The target is an EexN family lipoprotein from Moraxella, possibly a single domain of it.

Target sequence: MKKLAIFTITLLSLTACKQETYTVDFLKENEQKRNEVLEACKQNKQSDENCNNANEAQTRIKSEEFKKSMFEKPNSK

Starting binder sequence: NSLSEESKKALAEEIKRIALAEFEELIEINKNGGEGETTEIVKGAKNKRDTAQIVNKEMDKISEATIKAVAALQ

Structure prediction before any mutation:
Amino acid sequence: MKKLAIFTITLLSLTACKQETYTVDFLKENEQKRNEVLEACKQNKQSDENCNNANEAQTRIKSEEFKKSMFEKPNSK
Amino acid sequence: NSLSEESKKALAEEIKRIALAEFEELIEINKNGGEGETTEIVKGAKNKRDTAQIVNKEMDKISEATIKAVAALQ
């Protein structure tokens, strides 16, 4: 299983080079990635740009969910 | 003495619209990192990440207060 150890080292090197940048719109639509970014932000393992975008996406989602809850009928249930 | 059903409905709708306007303000505060037209809401924030935590807590508080106020009108 020596190839698994090499893969792990290579993966760490890639993360040390540069982080991928995510837009607010992408993070709004991708809940899994949004939560991953927000958790990394709590651990100081994410760029300021991605943390800002993830937080903005979260606030917009809360606003949209509130609007749905208050102004739309829950007849689909 | 007591509000009519039409007045209760109008008040509930206005409370909901006020909450949405507050959400838009909080989104702008979060985008600006608490600079500029900051309010008492983000007083004491040390950085943009602290601002985001405060903003998200305030949005949760506004949602809860709005739900309770609307329920009280029914």
């Amino acid at each position: 299983m020596k190839k698994l150890a090499i893969f792990t080292i290579t993966l760490l090197s890639l993360t040390a080079c540069k982080q991928e940048t995510y837009t607010v719109d992408f993070l709004k639509e991708n809940e899994q990635k949004r939560n991953e970014v927000l958790e990394a932000c709590k651990q100081n393992k994410q760029s300021d740009e991605n943390c800002n975008n993830a937080n903005e996406a979260q606030t917009r989602i809360k606003s949209e969910e509130f609007k749905k809850s208050m102004f739309e009928k829950p007849n689909s249930k | 003495n007591s509000l009519s059903e039409e007045s209760k409905k109008a008040l509930a709708e206005e409370i909901k619209r006020i909450a949405l306007a507050e959400f838009e303000e909080l989104i702008e505060i979060n985008k600006n990192g608490g600079e500029g037209e900051t309010t008492e809401i983000v007083k004491g924030a040390k950085n943009k990440r602290d601002t985001a935590q405060i903003v998200n807590k305030e949005m949760d508080k506004i949602s809860e207060a709005t739900i309770k106020a609307v329920a009280a009108l029914q």

Every structure here is a model of the target with its binder, and every binding outcome is a prediction drawn from those models, not a measurement.

## Mutant 1

Q: What do I27G, R49H and N56R do to the starting binder, which serves as the current lead?

A: Computed binding goes down sharply, and the mutant cannot be placed reliably. In the lead, Ile27 rests on target Thr59 and Arg60, and Asn56 hydrogen-bonds to target Lys62. Binder Arg49 forms a salt bridge with target Asp48 and hydrogen bonds with Asn44 and the backbone of Cys41 and Gln46. Histidine is probably too short for that network, but any of the edits could be responsible.

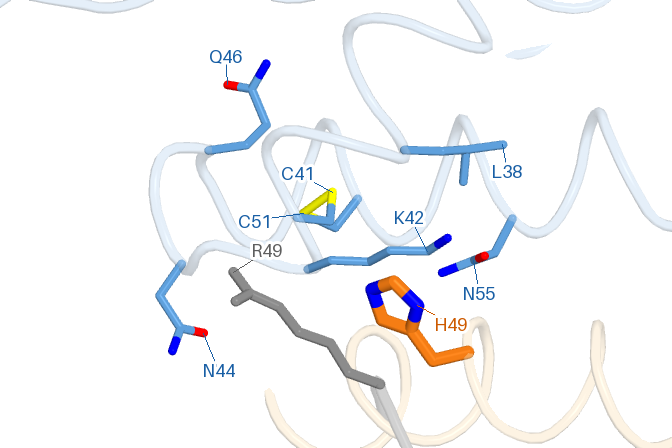
R49H is overlaid on the lead's pose near target Cys41, Asn44 and Gln46, with the old side chain gray, the new one orange and target residues blue. Only one of the repeated predictions is pictured each time, with dashes for its possible hydrogen bonds; the text follows the consensus of the predictions, so the two can differ.

## Mutant 2

Q: How does the binder fare with K16M and A52V?

A: Predicted binding is reduced, with no dependable pose. Methionine cannot make the side-chain hydrogen bond that binder Lys16 gives the backbone of target Met70. Branched valine may crowd target Asn55, where Ala52 sits. The two effects cannot be separated here.

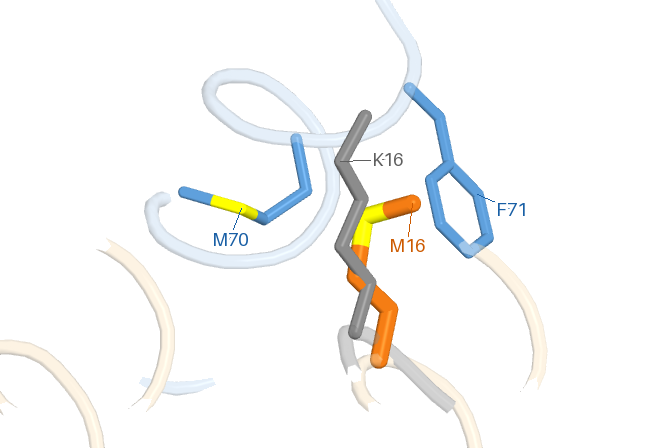
K16M is shown beside target Met70 and Phe71.

## Mutant 3

Q: What follows from A19G and F23M in the binder's first helix?

A: The modelled interface improves, and this mutant becomes the current lead. Gly19 only grazes target Phe66, which alanine lay against, while Met23 keeps Phe66 but gives up Ser63. Elsewhere, binder Thr66 gains target Met70 and binder Ile27 loses target Arg60. Smaller, more flexible residues may let the helices settle better around Phe66, though neither edit is tested alone.

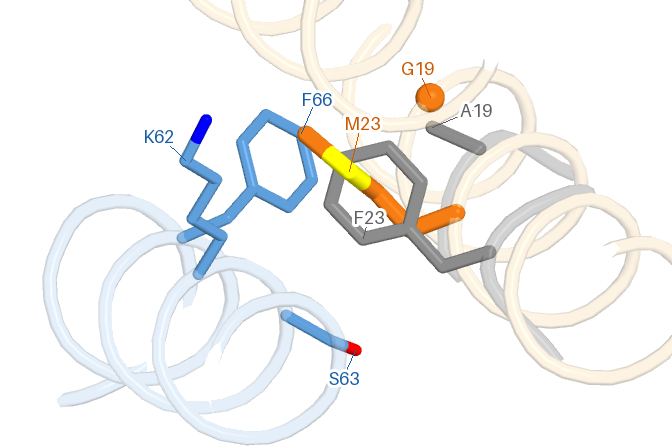
F23M and A19G appear with target Lys62, Ser63 and Phe66.

## Mutant 4

Q: And E13D, R17F and N30I, along the same helix?

A: The mutant is far inferior by the score, and its placement is uncertain. In the lead, Arg17 leans on target Phe71, Glu13 skims that ring, and Asn30 lies just within reach of target Asn55, Glu56 and Thr59. Isoleucine may suit that polar patch poorly, but such light contacts do not identify a cause.

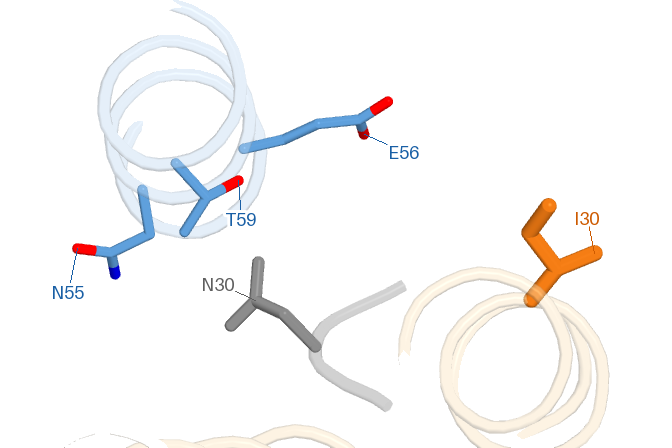
N30I is superimposed on the lead's pose by target Asn55, Glu56 and Thr59.

## Mutant 5

Q: What is the effect of K31R alone?

A: Predicted binding is essentially unchanged, so Lys31 stays. Arginine reaches target Glu56 and forms a salt bridge, but like lysine it sits near the positive target Arg60. Repulsion may offset the gain.

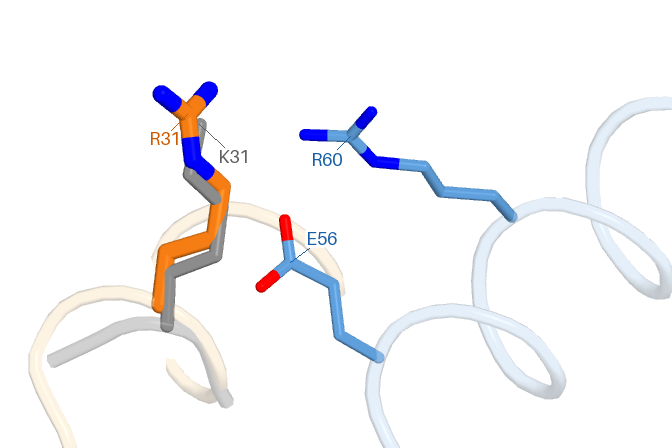
K31R is drawn with target Glu56 and Arg60.

## Mutant 6

Q: What happens with L20E?

A: Computed binding holds about level, and the edit is not kept. Leu20 touches target Phe66, Lys67 and Phe71; glutamate retains the last two, and binder Ile27 regains target Arg60. The acid is plausibly tolerated because its carbon stem can still pack while its charge lies near a lysine.

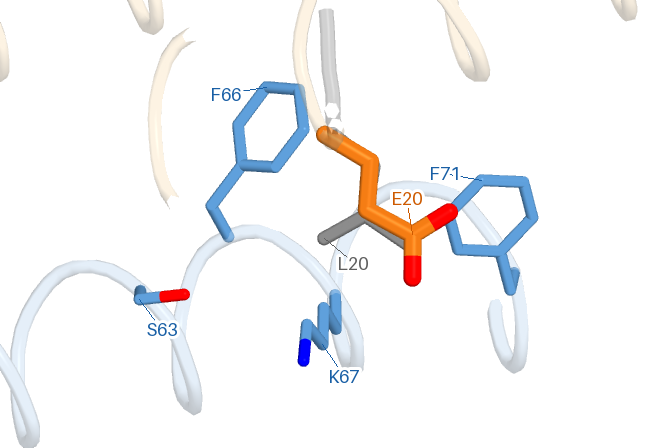
L20E is seen among target Ser63, Phe66, Lys67 and Phe71.

## Mutant 7

Q: How do R49M, V55L and D60E in the second helix turn out?

A: The modelled interface deteriorates badly, leaving no trustworthy pose. Methionine offers neither the charge nor the hydrogen bonds of binder Arg49. D60E lengthens the salt-bridge partner of target Lys62, and V55L adds bulk near target Thr59. Losing arginine is a likely cause, though not an isolated one.

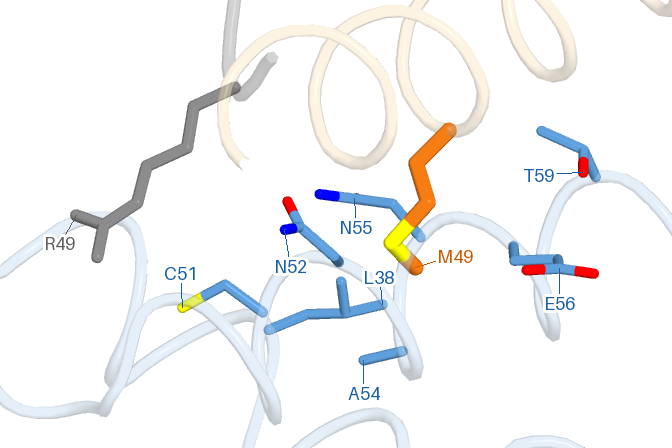
R49M is laid over the lead's pose near target Cys51, Asn52 and Asn55.

## Mutant 8

Q: What does I27L do?

A: Predicted binding stays much the same, and the lead stands. Ile27 contacts target Ser63 in this lead, and leucine adds Thr59 and Arg60. Meanwhile binder Arg49 loses its hydrogen bond to the backbone of target Gln46. Either hydrophobic isomer seems to serve.

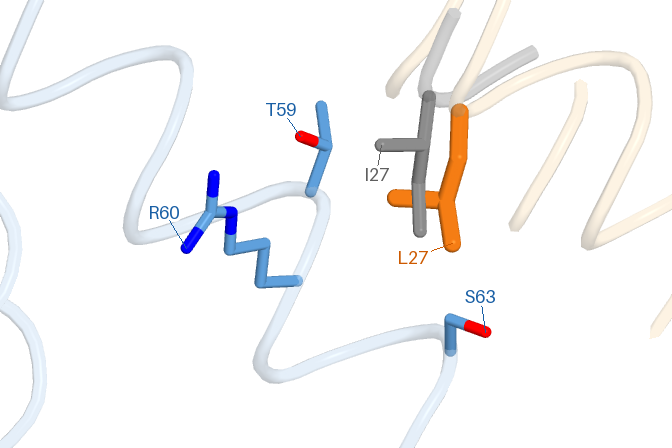
I27L is pictured with target Thr59, Arg60 and Ser63.

## Mutant 9

Q: What comes of pairing M23R with R49G?

A: Computed binding goes down steeply, and the model finds no convincing arrangement. M23R puts a charge where methionine meets the ring of target Phe66. R49G removes the side chain that engages target Asn44, Gln46, Asp48 and Cys51. Either could be costly.

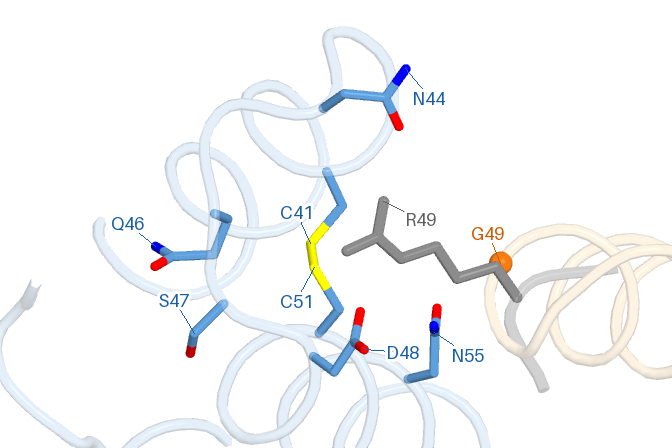
R49G is mapped onto the lead's pose near target Asn44, Gln46, Asp48 and Cys51.

## Mutant 10

Q: How do K16M, L20E and N56L perform together?

A: The mutant is superior by the score and takes over as the current lead. Leu56 trades hydrogen bonds with target Lys62 for packing against Gln58, Thr59 and Lys62, whose carbon atoms can accommodate a nonpolar neighbor. Met16 stays against target Met70 and Phe71 without lysine's hydrogen bond, and Glu20 lets go of target Phe66. Binder Glu24 also gains a salt bridge with target Lys67. Since L20E alone is neutral and K16M appeared in an inferior mutant, N56L is the likeliest contributor, without being proven so.

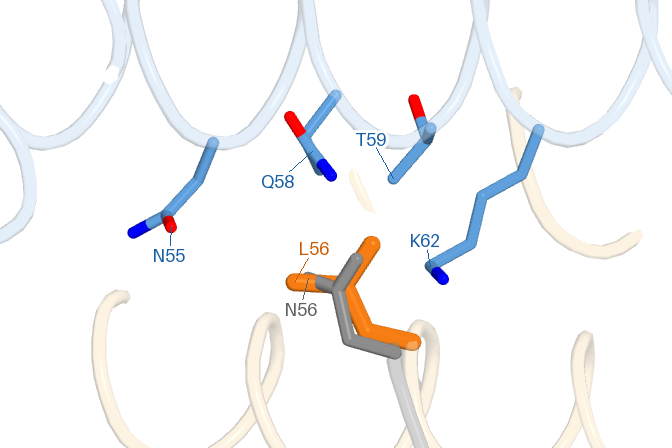
N56L is shown with target Asn55, Gln58, Thr59 and Lys62.

## Mutant 11

Q: What if G19A, E20L and L56N restore three starting residues?

A: Predicted binding is greatly reduced. Ala19 and Leu20 regain target Phe66, and Asn56 hydrogen-bonds to target Asn55 and Lys62. However, binder positions 56 and 30 both lose target Thr59, and the salt bridge from binder Glu24 to target Lys67 disappears. This fits the idea that packing at 56 is worth more than hydrogen bonding, although all three edits move together.

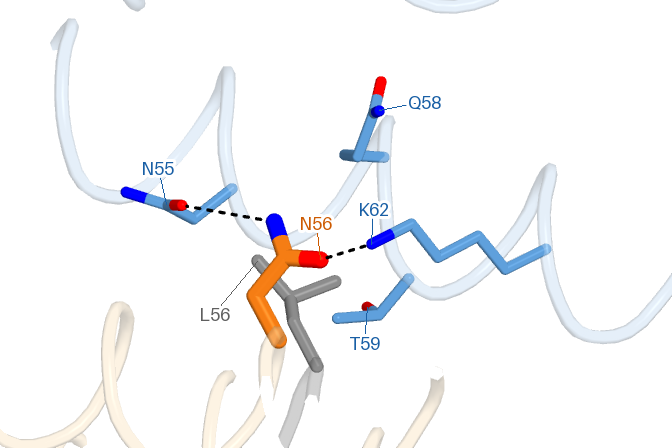
L56N appears beside target Asn55, Gln58, Thr59 and Lys62.

## Mutant 12

Q: What does E13M bring?

A: Computed binding hardly moves, so Glu13 remains. Glutamate has no lasting contact in this lead, whereas methionine reaches target Phe71. Extra hydrophobic contact at this edge apparently adds little.

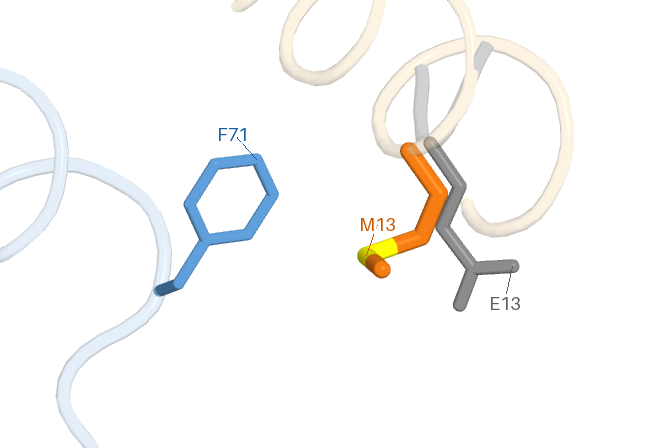
E13M is drawn next to target Phe71.

## Mutant 13

Q: And R17K, one helical turn along?

A: The mutant is on a par with the current lead by the score and is set aside. Both long, positive side chains merely brush target Phe71, so little changes.

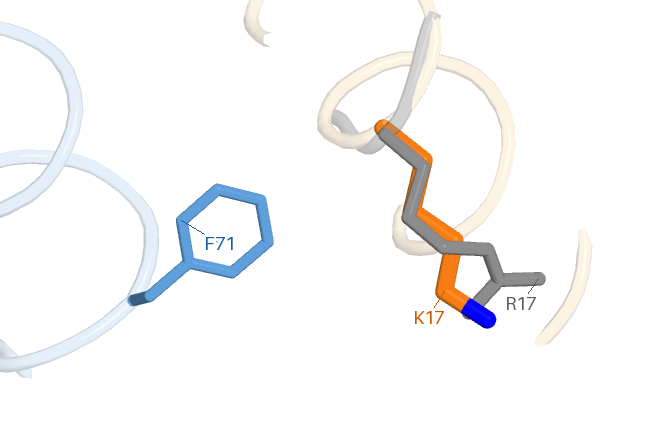
R17K is seen with target Phe71.

## Mutant 14

Q: What results from N1S, at the binder's N-terminus?

A: Computed binding goes up, making this the current lead. Neither asparagine nor serine holds a contact with the target from this loop position, so the contacts do not explain the gain.

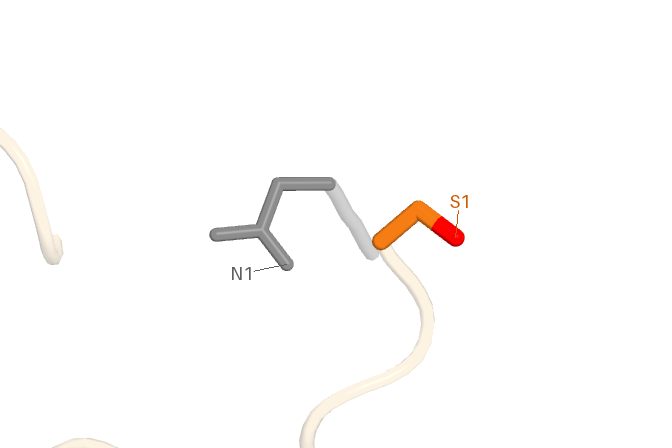
N1S is shown with no target residue near enough to draw.

## Mutant 15

Q: How does the design respond to E24D and K48I?

A: The modelled interface deteriorates severely, and no reliable pose emerges. Aspartate may be too short to keep the salt bridge from binder Glu24 to target Lys67. Isoleucine puts a branched, nonpolar group where Lys48 lies along target Asn52. Either or both may matter.

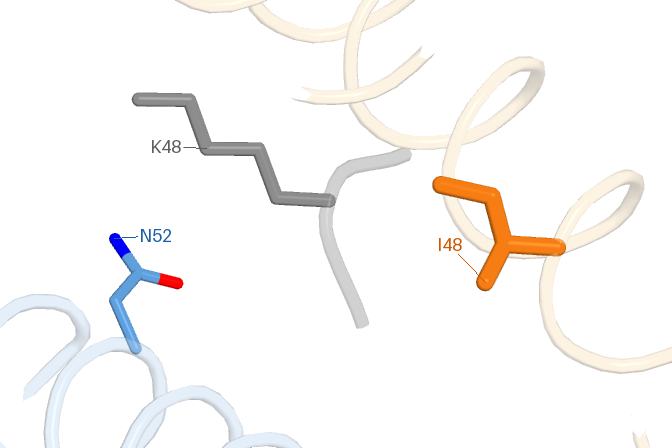
K48I is overlaid on the lead's pose beside target Asn52.

## Mutant 16

Q: What about M16K with T51V?

A: Predicted binding is reduced by a wide margin, and the binder's position is unresolved. Met16 lies against target Met70 and Phe71, but lysine did so too in earlier leads. Binder Thr51 has no persistent target contact, so any harm from losing its hydroxyl would probably be indirect. The contacts leave this result unexplained.

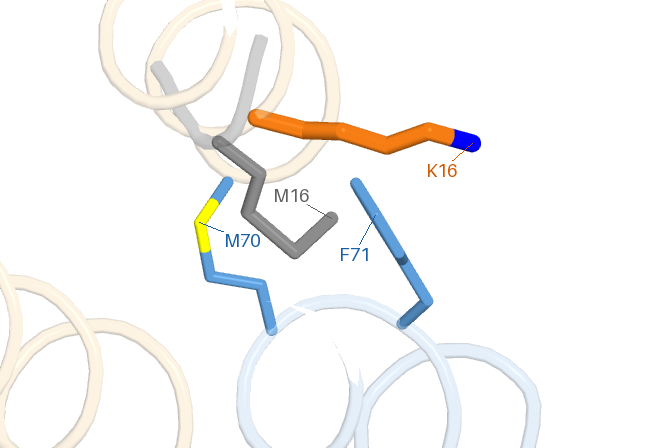
M16K is pictured by target Met70 and Phe71.

## Mutant 17

Q: What does N30S do by itself?

A: The mutant is much inferior by the score. Asn30 sits against target Thr59, which the shorter serine scarcely reaches, and binder Met23 also loses target Ser63. As the only edit, N30S accounts for the drop, perhaps because asparagine's length helps seat this end of the helix.

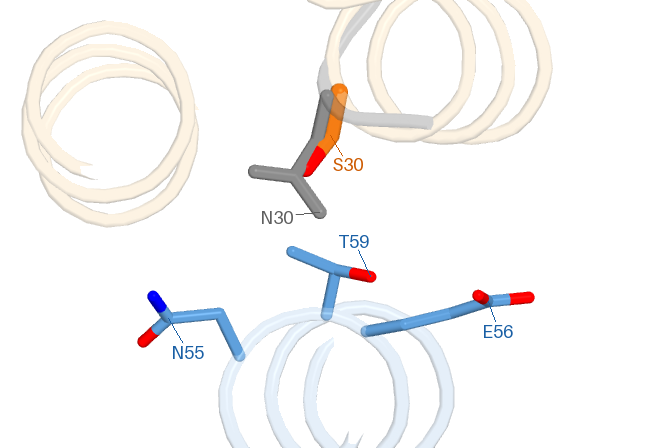
N30S appears with target Asn55, Glu56 and Thr59.

## Mutant 18

Q: Where do I27L, R49E and I67V leave the design?

A: Computed binding goes down. Leu27 keeps isoleucine's contacts with target Thr59 and Arg60, while the smaller Val67 nearly loses target Met70. Glu49 hydrogen-bonds to target Asn55 but gives up arginine's links to Cys41, Gln46, Asp48 and Cys51. Reversing the charge near Asp48 is the likeliest cause, though I67V may contribute.

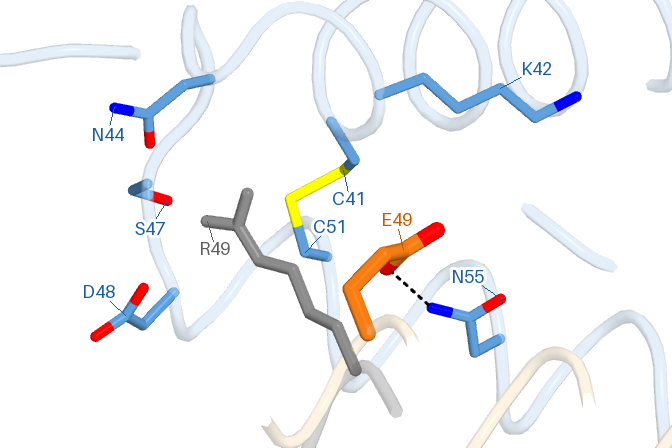
R49E is shown near target Cys41, Asn44, Asp48, Cys51 and Asn55.

## Mutant 19

Q: What happens when M16K is combined with G19A?

A: Predicted binding is about unchanged, and neither edit is kept. Lys16 recovers its hydrogen bond to the backbone of target Met70, and Ala19 meets target Phe66. At target Ser63, binder Glu24 gains a hydrogen bond while Met23 loses contact. This tolerance points toward A52V in mutant 2, T51V in mutant 16 and L56N in mutant 11 as the more likely liabilities.

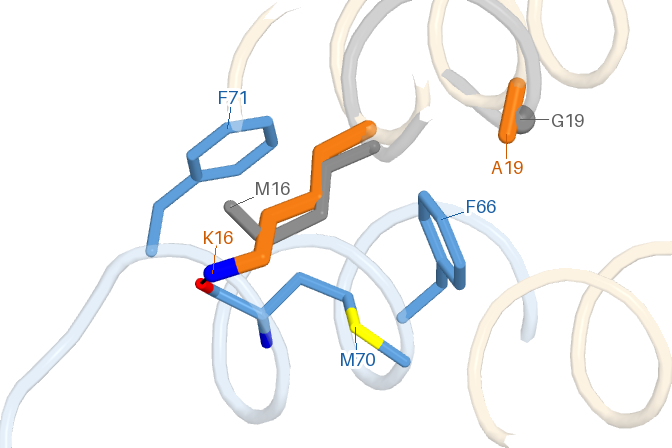
M16K and G19A are drawn with target Phe66, Met70 and Phe71.

## What the predictions favor

The best design overall is mutant 14, which carries N1S, K16M, A19G, L20E, F23M and N56L. Its modelled interface is confident, and its predicted binding is greatly improved over the start.

Final binder sequence: SSLSEESKKALAEEIMRIGEAEMEELIEINKNGGEGETTEIVKGAKNKRDTAQIVLKEMDKISEATIKAVAALQ

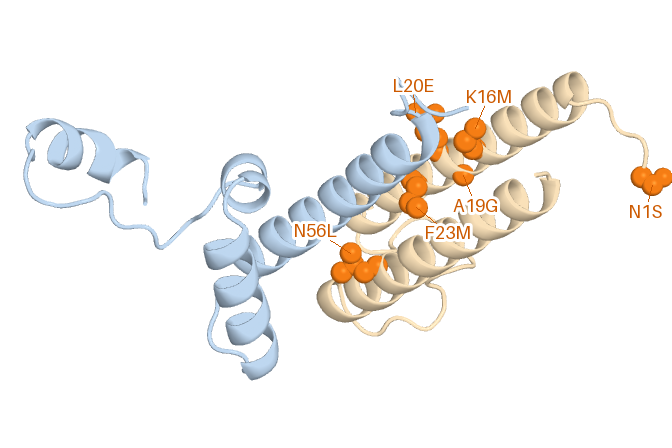
The final complex shows the target in pale blue and the binder in pale orange, with side chains that differ from the start as orange spheres.

The predictions favor nonpolar cover for target Phe66, Met70 and Phe71, supplied by binder Met16, Met23, Thr66 and Ile67. Around target Thr59, they favor leucine at binder position 56, isoleucine or leucine at 27, and asparagine at 30, with Met59 alongside. Charged partners complete the interface: binder Arg49 for target Asp48 and the nearby backbone, Glu24 for target Lys67, and Asp60 for target Lys62.

There is latitude at binder positions 13, 16, 17, 19, 20 and 31, where the extra contacts seen bring no clear predicted gain. Ser1 is favored for reasons the interface does not reveal.

The clearest thing to avoid is shortening Asn30 to serine. Every mutant that replaces Arg49 also has reduced predicted binding, though always with other edits present. Combined edits likewise argue for caution over a charge at 23, a shorter acid at 24, glycine at 27, isoleucine at 48, valine at 51 or 52, and a polar residue in place of Leu56.